Q: A tryptophan, the only one in its chain, lies in a mostly helical site on the DUSAM domain-containing protein from Myxococcaceae. That protein is the target, and the binder is a 93-residue minibinder.

Target sequence: MPDQRDWDAVSDLDRDLRNGTALEITEELRDLLRRTAVDVAIPAAEAERALQREADAATLTTEVARRIREGSRRLSRALTESTRRQEAGDMNGARQALRDAQAVEVVPLYVDIAQIQLESLDGD

Starting binder: DEARERIFDAAEAALENGEDPADAIFSALAEMGIESEDEIIELFSQFDLSSLTELLAIVEEANGDEDDDDDSEERARKVRRLQQLMALLKRRR

The two are predicted to dock like this:
């Protein structure tokens, strides 16, 4: 289970980068990026390579934050649309909204949540 | 069920007033003395998964597409907390 404090921290760093603040490459930052890269399905070897240079670490931070933000939005939209279709009696459409989101998602947490809701709909 | 109504009433009132429903949800939980992860999971396990999905829909309706301001990141954090609660509820089953 990802630590949401880690996800908050990397998202804050991404915002700082967009506002022109340079990253300080500390061991704390390296550990944060190692954990959060795994959380969002970035291979560990790729993350380690990125940690060798400040510019690459900044790129990694931004990509991690992007996967977190875009995956969260994709999931929320899929859950909302699935609920709307369910309330309208369109159960196949409700399932399809969730499957469509899963098909494009790489972040394991968001894939798992969509699957949980799919299994709930199938048990009805 | 009274807890469920308090949480939904808070979220819906915030939506009607142009306020942040996610903030209202977590404020209502705090007012009921429910702040730890385990306490929140226990409460929502009494509702069901569809209740949490509905709360996320209310939050999503309020957020719109506000990528460019600082408030959107705070809203995103609260959304992620609610999303993670869904995954944690599965672990309890």
């Amino acid at each position: 289970m990802p630590d949401q404090r880690d996800w908050d921290a990397v998202s804050d760093l991404d915002r700082d980068l967009r506002n022109g603040t340079a990253l300080e490459i500390t061991e704390e930052l390296r550990d944060l990026l190692r954990r959060t890269a795994v959380d969002v399905a970035i291979p560990a070897a790729e993350a380690e390579r990125a940690l060798q240079r400040e510019a690459d670490a900044a790129t990694l931070t931004t990509e991690v934050a992007r996967r977190i933000r875009e995956g969260s939005r994709r999931l929320s939209r899929a859950l909302t649309e699935s609920t709307r279709r369910q309330e309208a009696g369109d159960m196949n459409g409700a399932r399809q909204a969730l499957r469509d989101a899963q098909a494009v998602e790489v972040v394991p947490l968001y894939v798992d949540i969509a699957q949980i809701q799919l299994e709930s709909l199938d048990g009805d | 069920d009274e807890a469920r109504e308090r949480i939904f009433d808070a979220a819906e009132a915030a939506l009607e007033n142009g306020e942040d429903p996610a903030d209202a949800i977590f404020s209502a939980l705090a007012e009921m003395g429910i702040e730890s992860e385990d306490e929140i999971i226990e409460l929502f396990s009494q509702f069901d998964l569809s209740s949490l999905t509905e709360l996320l829909a209310i939050v999503e309706e309020a957020n719109g597409d506000e990528d460019d301001d600082d408030d959107s990141e705070e809203r995103a954090r609260k959304v992620r907390r609610l999303q993670q609660l869904m995954a944690l509820l599965k672990r309890r089953r």

How do they meet?

A: The structures and binding outcomes here are all computed predictions, not measurements. The binder uses its fourth and fifth helices. The fifth runs from the target's Asp8 and Trp7, past Ser72 and Ser76, to a greasy patch around Leu79, Ile113 and Ile116.

Q: What does Asn63Ile do, in the binder's fourth helix?

A: It is expected to hurt, so the starting binder remains the working design. Neither side chain holds a steady contact. Target Leu79 trades binder Met86 for Leu56 as a partner, which does not clearly explain the loss.

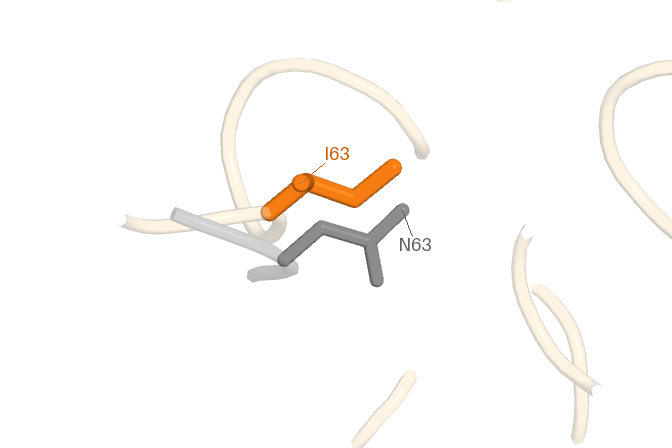
Asn63Ile, with no target residue near enough to draw; close-ups show old side chains gray, new ones orange and target residues blue. Throughout, dashed lines are the polar contacts of just the one model drawn; the text goes by what most predictions agree on, which may be fewer bonds.

Q: And Ala57Thr, in the same helix?

A: This change is expected to help and is kept. Alanine rested on target Thr80; threonine grazes Leu79, Thr80 and Thr83, while binder Glu60 settles against Thr80. The slightly larger side chain may suit this partly polar surface better.

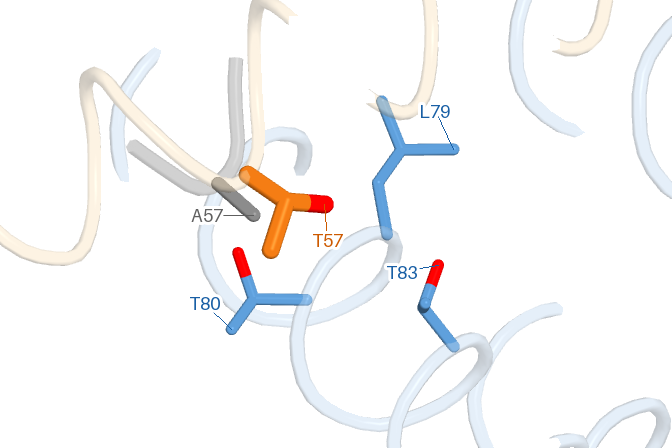
Ala57Thr beside target Leu79, Thr80 and Thr83.

Q: What about Thr57Ala/Glu66Asp/Met86Phe/Leu89Phe?

A: The mutant is expected to hurt badly. In the fifth helix, Phe86 adds target Ile116 to methionine's contact with Ile113, while Phe89 finds no partner. Loop residue Asp66 just brushes target Arg73. With alanine back at 57, binder Glu60 leaves target Thr80. No single change can take the blame.

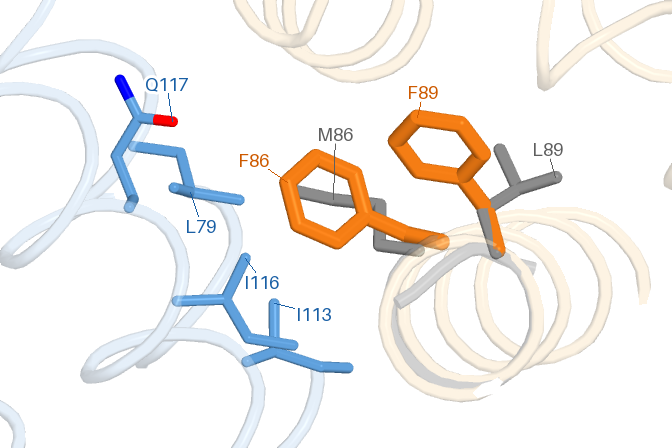
Met86Phe and Leu89Phe near target Leu79, Ile113 and Ile116.

Q: How does Arg77Leu/Gln83Tyr/Gln84Asn/Lys90Tyr fare, all along the fifth helix?

A: It is expected to hurt severely, and no reliable binding arrangement emerges. Binder Arg77 and Lys90 had formed salt bridges with target Asp12 and Glu119. The glutamines had hydrogen-bonded to target Ser72, Ser76 and the Pro2 backbone. Replacing so many polar anchors together probably costs too much.

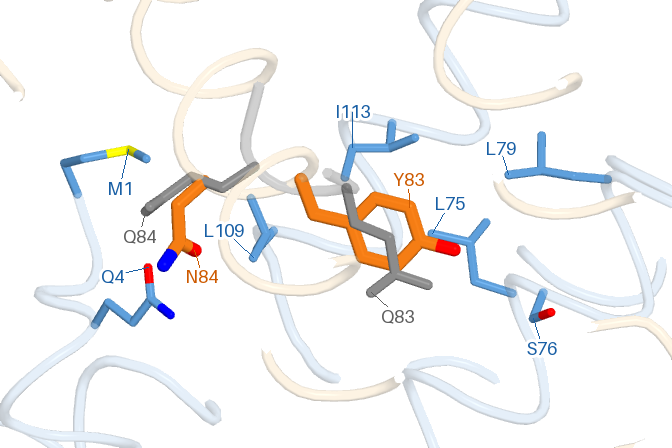
Gln83Tyr and Gln84Asn near target Met1, Gln4, Leu75 and Ser76.

Q: And Glu35Asp/Thr57Ala/Arg80Gln/Met86Phe?

A: Together they are expected to hurt. Binder Arg80, in the fifth helix, had a salt bridge to target Asp8, a hydrogen bond to Gln4, and contact with Trp7 and Ile68; the shorter, neutral glutamine keeps only Ile68. Binder Gln83 also loses its hydrogen bond to target Ser76. Phe86 again reaches target Ile116, and loop position 35 stays uninvolved. Losing the arginine is a plausible cause, but so is losing Thr57.

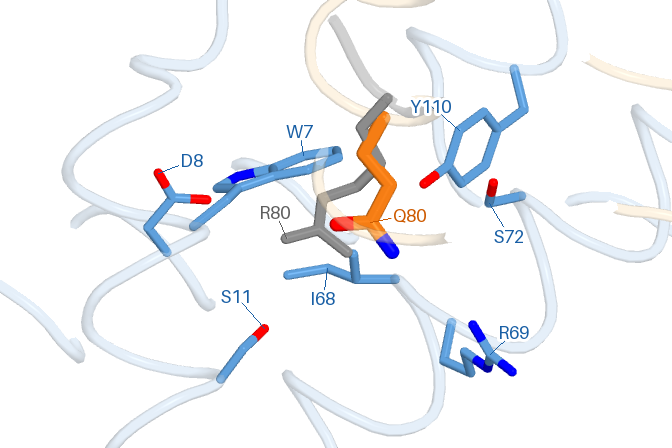
Arg80Gln near target Trp7, Asp8 and Ile68.

Q: What happens with Glu60Lys, in the fourth helix?

A: This charge reversal is expected to hurt a great deal. Glutamate lay against target Ser76 and Thr80, and lysine retains only Ser76. Target Arg73 and Arg77 are nearby, so a positive charge is probably repelled.

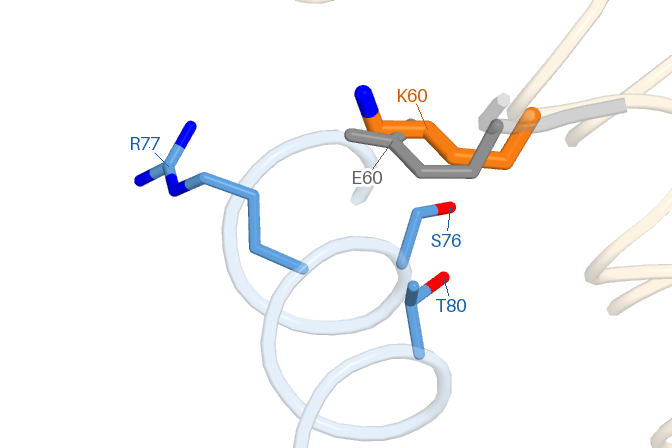
Glu60Lys beside target Ser76, Arg77 and Thr80.

Q: What of Asp70Ile/Gln83Thr/Met86Asn/Ala87Ile, in the fifth helix?

A: It is expected to hurt heavily, leaving no trustworthy model of the complex. Binder Asp70 had no steady partner, but Met86 and Ala87 rested on target Ile113 and Met1. Threonine may be too short for Gln83's hydrogen bonds, and asparagine too polar for Met86's place, though the effects cannot be separated.

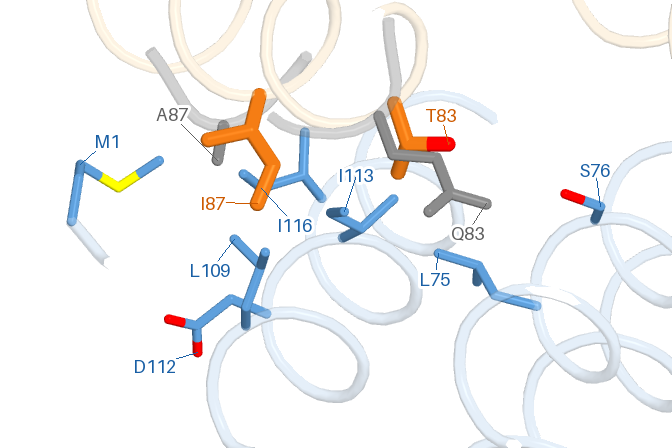
Gln83Thr and Ala87Ile near target Met1, Leu75, Ser76 and Ile113.

Q: And Gly64Ala, in the loop between those helices?

A: It is expected to make little difference and is not kept. Neither residue steadily touches the target.

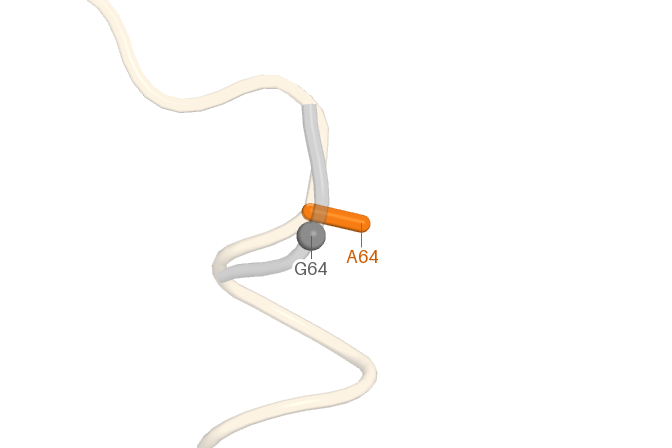
Gly64Ala, with no target residue close enough to show.

Q: What does Gln83Trp do?

A: This change alone is expected to hurt sharply, and the binder's placement becomes uncertain. Glutamine lay against target Leu75 and hydrogen-bonded to Ser76 and to both the side chain and backbone of Ser72. A bulky ring probably cannot fit there or reproduce those bonds. The mutants with tyrosine or threonine here point the same way, though they carried other changes.

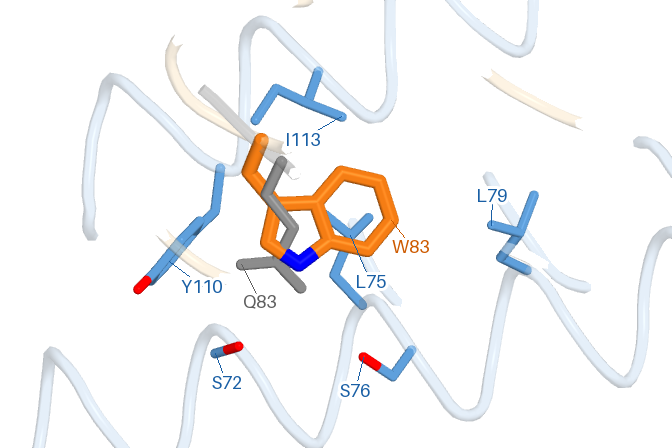
Gln83Trp among target Ser72, Leu75, Ser76 and Tyr110.

Q: How about Arg81Gly, also in the fifth helix?

A: It is expected to hurt greatly. Arginine leaned on target Gln4, which glycine hardly reaches. Binder Arg80 also comes off target Trp7, and Glu60 off Thr80. Glycine may loosen the helix as well as removing a contact.

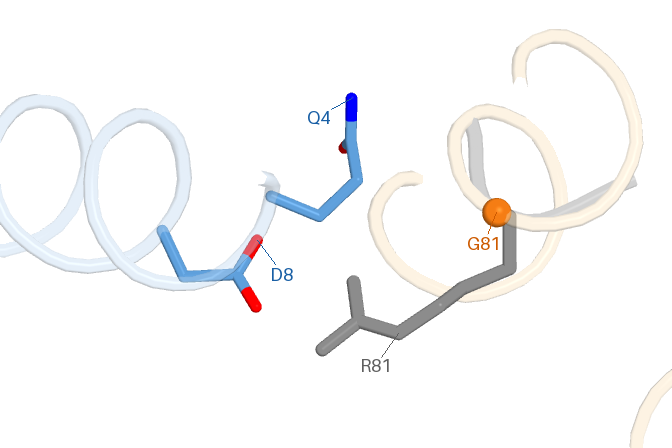
Arg81Gly near target Gln4 and Asp8.

Q: And Glu60Asp?

A: The shorter acid is expected to help and joins the working design. It keeps the negative charge and the contact with target Ser76, and now hydrogen-bonds to Thr80, where glutamate merely rested. Binder Gln84 also gains a hydrogen bond to target Gln4. Better polar pairing may explain the gain.

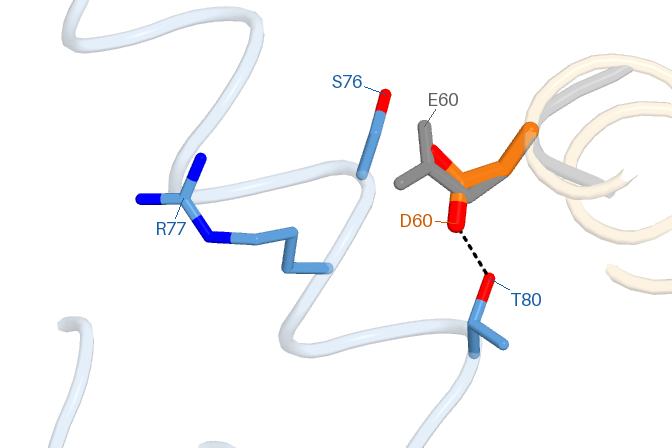
Glu60Asp beside target Ser76, Arg77 and Thr80.

Q: What about Lys78Leu, in the fifth helix?

A: It is expected to help, so it is carried forward. Neither residue steadily contacts the target, suggesting an indirect effect. Binder Glu73 gains a salt bridge to target Arg15 but also approaches the like-charged Asp12, and binder Thr53 loses a hydrogen bond to target Gln117. These mixed shifts leave the cause unclear.

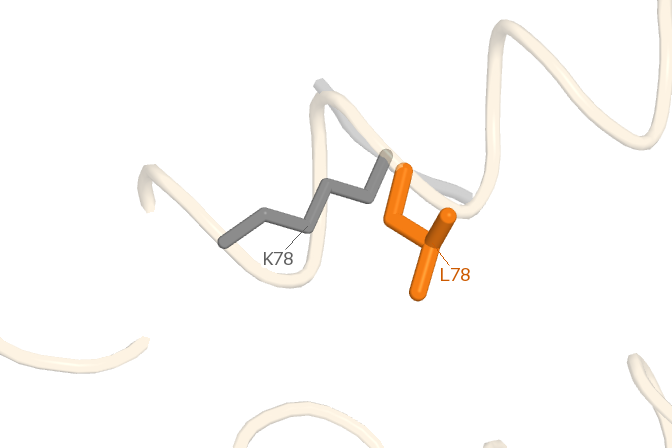
Lys78Leu, with no target residue within drawing range.

Q: How does Glu2Thr/Asp60Glu/Val79Ala/Ala87Tyr fare?

A: The combination is expected to help and becomes the working design. In the fifth helix, Ala87 only skimmed the target, whereas tyrosine lies against Met1, Leu109, Asp112, Ile113 and Ile116, a largely greasy surface suited to a ring. Binder Glu60 gives up the hydrogen bond to target Thr80 but forms a salt bridge with Arg73. Binder Ala79, like the valine, is peripheral, and Thr2 has no partner. Binder Lys90 loses its salt bridge to target Glu119. Tyrosine is an appealing explanation, but no mutant isolates it.

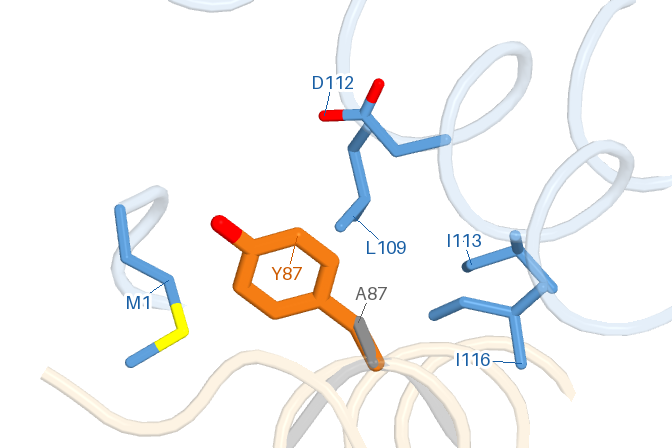
Ala87Tyr against target Met1, Leu109, Asp112, Ile113 and Ile116.

Q: And Arg91Met, in the binder's tail?

A: The predicted effect is roughly neutral, so arginine stays. Methionine loses both the contact with target Ile116 and the salt bridge to Glu119, suggesting that these edge contacts contribute little.

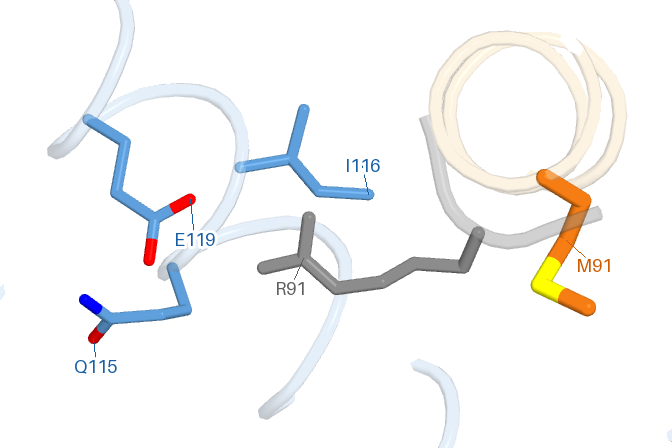
Arg91Met near target Gln115, Ile116 and Glu119.

Q: What does Asp69Glu do, in the loop before the fifth helix?

A: It is expected to leave binding about the same and is set aside. Neither acid has a steady target partner.

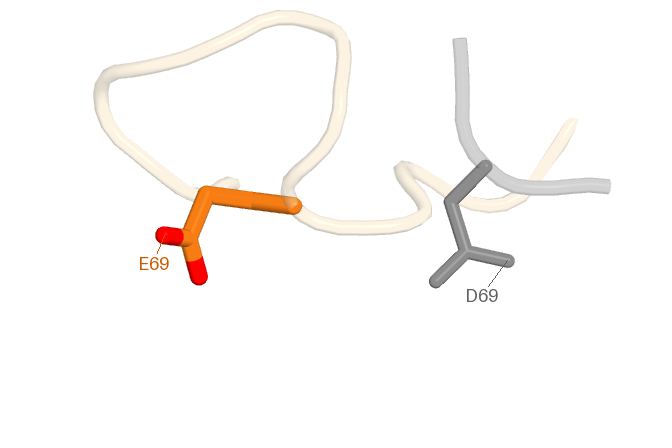
Asp69Glu, with the old binder laid onto the new pose and no target residue near enough to draw.

Q: And Leu15His, in the first helix?

A: No real difference is expected, and leucine stays. Neither residue steadily touches the target, and a new salt bridge from binder Asp68 to target Arg18 brings no evident benefit.

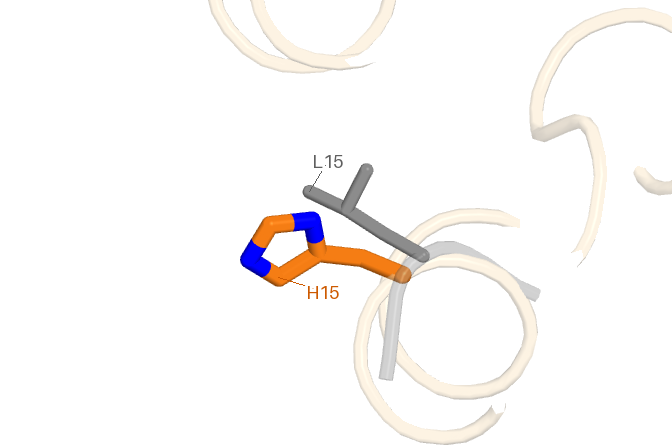
Leu15His, with no target residue close enough to appear.

Q: Which design comes out best?

A: The one carrying Glu2Thr/Ala57Thr/Lys78Leu/Val79Ala/Ala87Tyr. It is predicted to bind far better than the start, with a confidently modelled interface.

Its sequence: DTARERIFDAAEAALENGEDPADAIFSALAEMGIESEDEIIELFSQFDLSSLTELLTIVEEANGDEDDDDDSEERARLARRLQQLMYLLKRRR

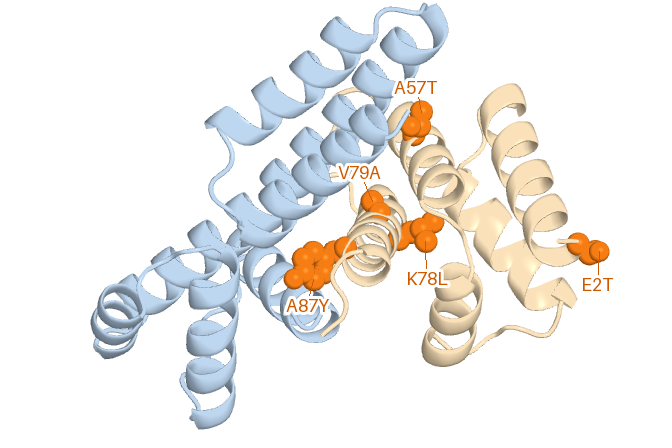
The whole final complex, with the target pale blue, the binder pale orange and side chains that differ from the start as orange spheres.

Q: What does this target want from a binder?

A: The predictions favor a fifth helix with a polar stretch followed by a greasy one. Binder Arg80 and Arg81 meet target Asp8 and Gln4, Gln83 bonds to target Ser72 and Ser76, and Gln84 holds the target's N-terminus. Binder Met86 and Tyr87 then cover the patch around target Ile113, although tyrosine's benefit appears only alongside other changes. On the fourth helix, the predictions favor threonine at 57 and an acid at 60, facing target Thr80 and the neighboring arginines. They argue against a positive charge at 60, a bulky ring at 83, glycine at 81, isoleucine at 63, and replacing several polar anchors at once.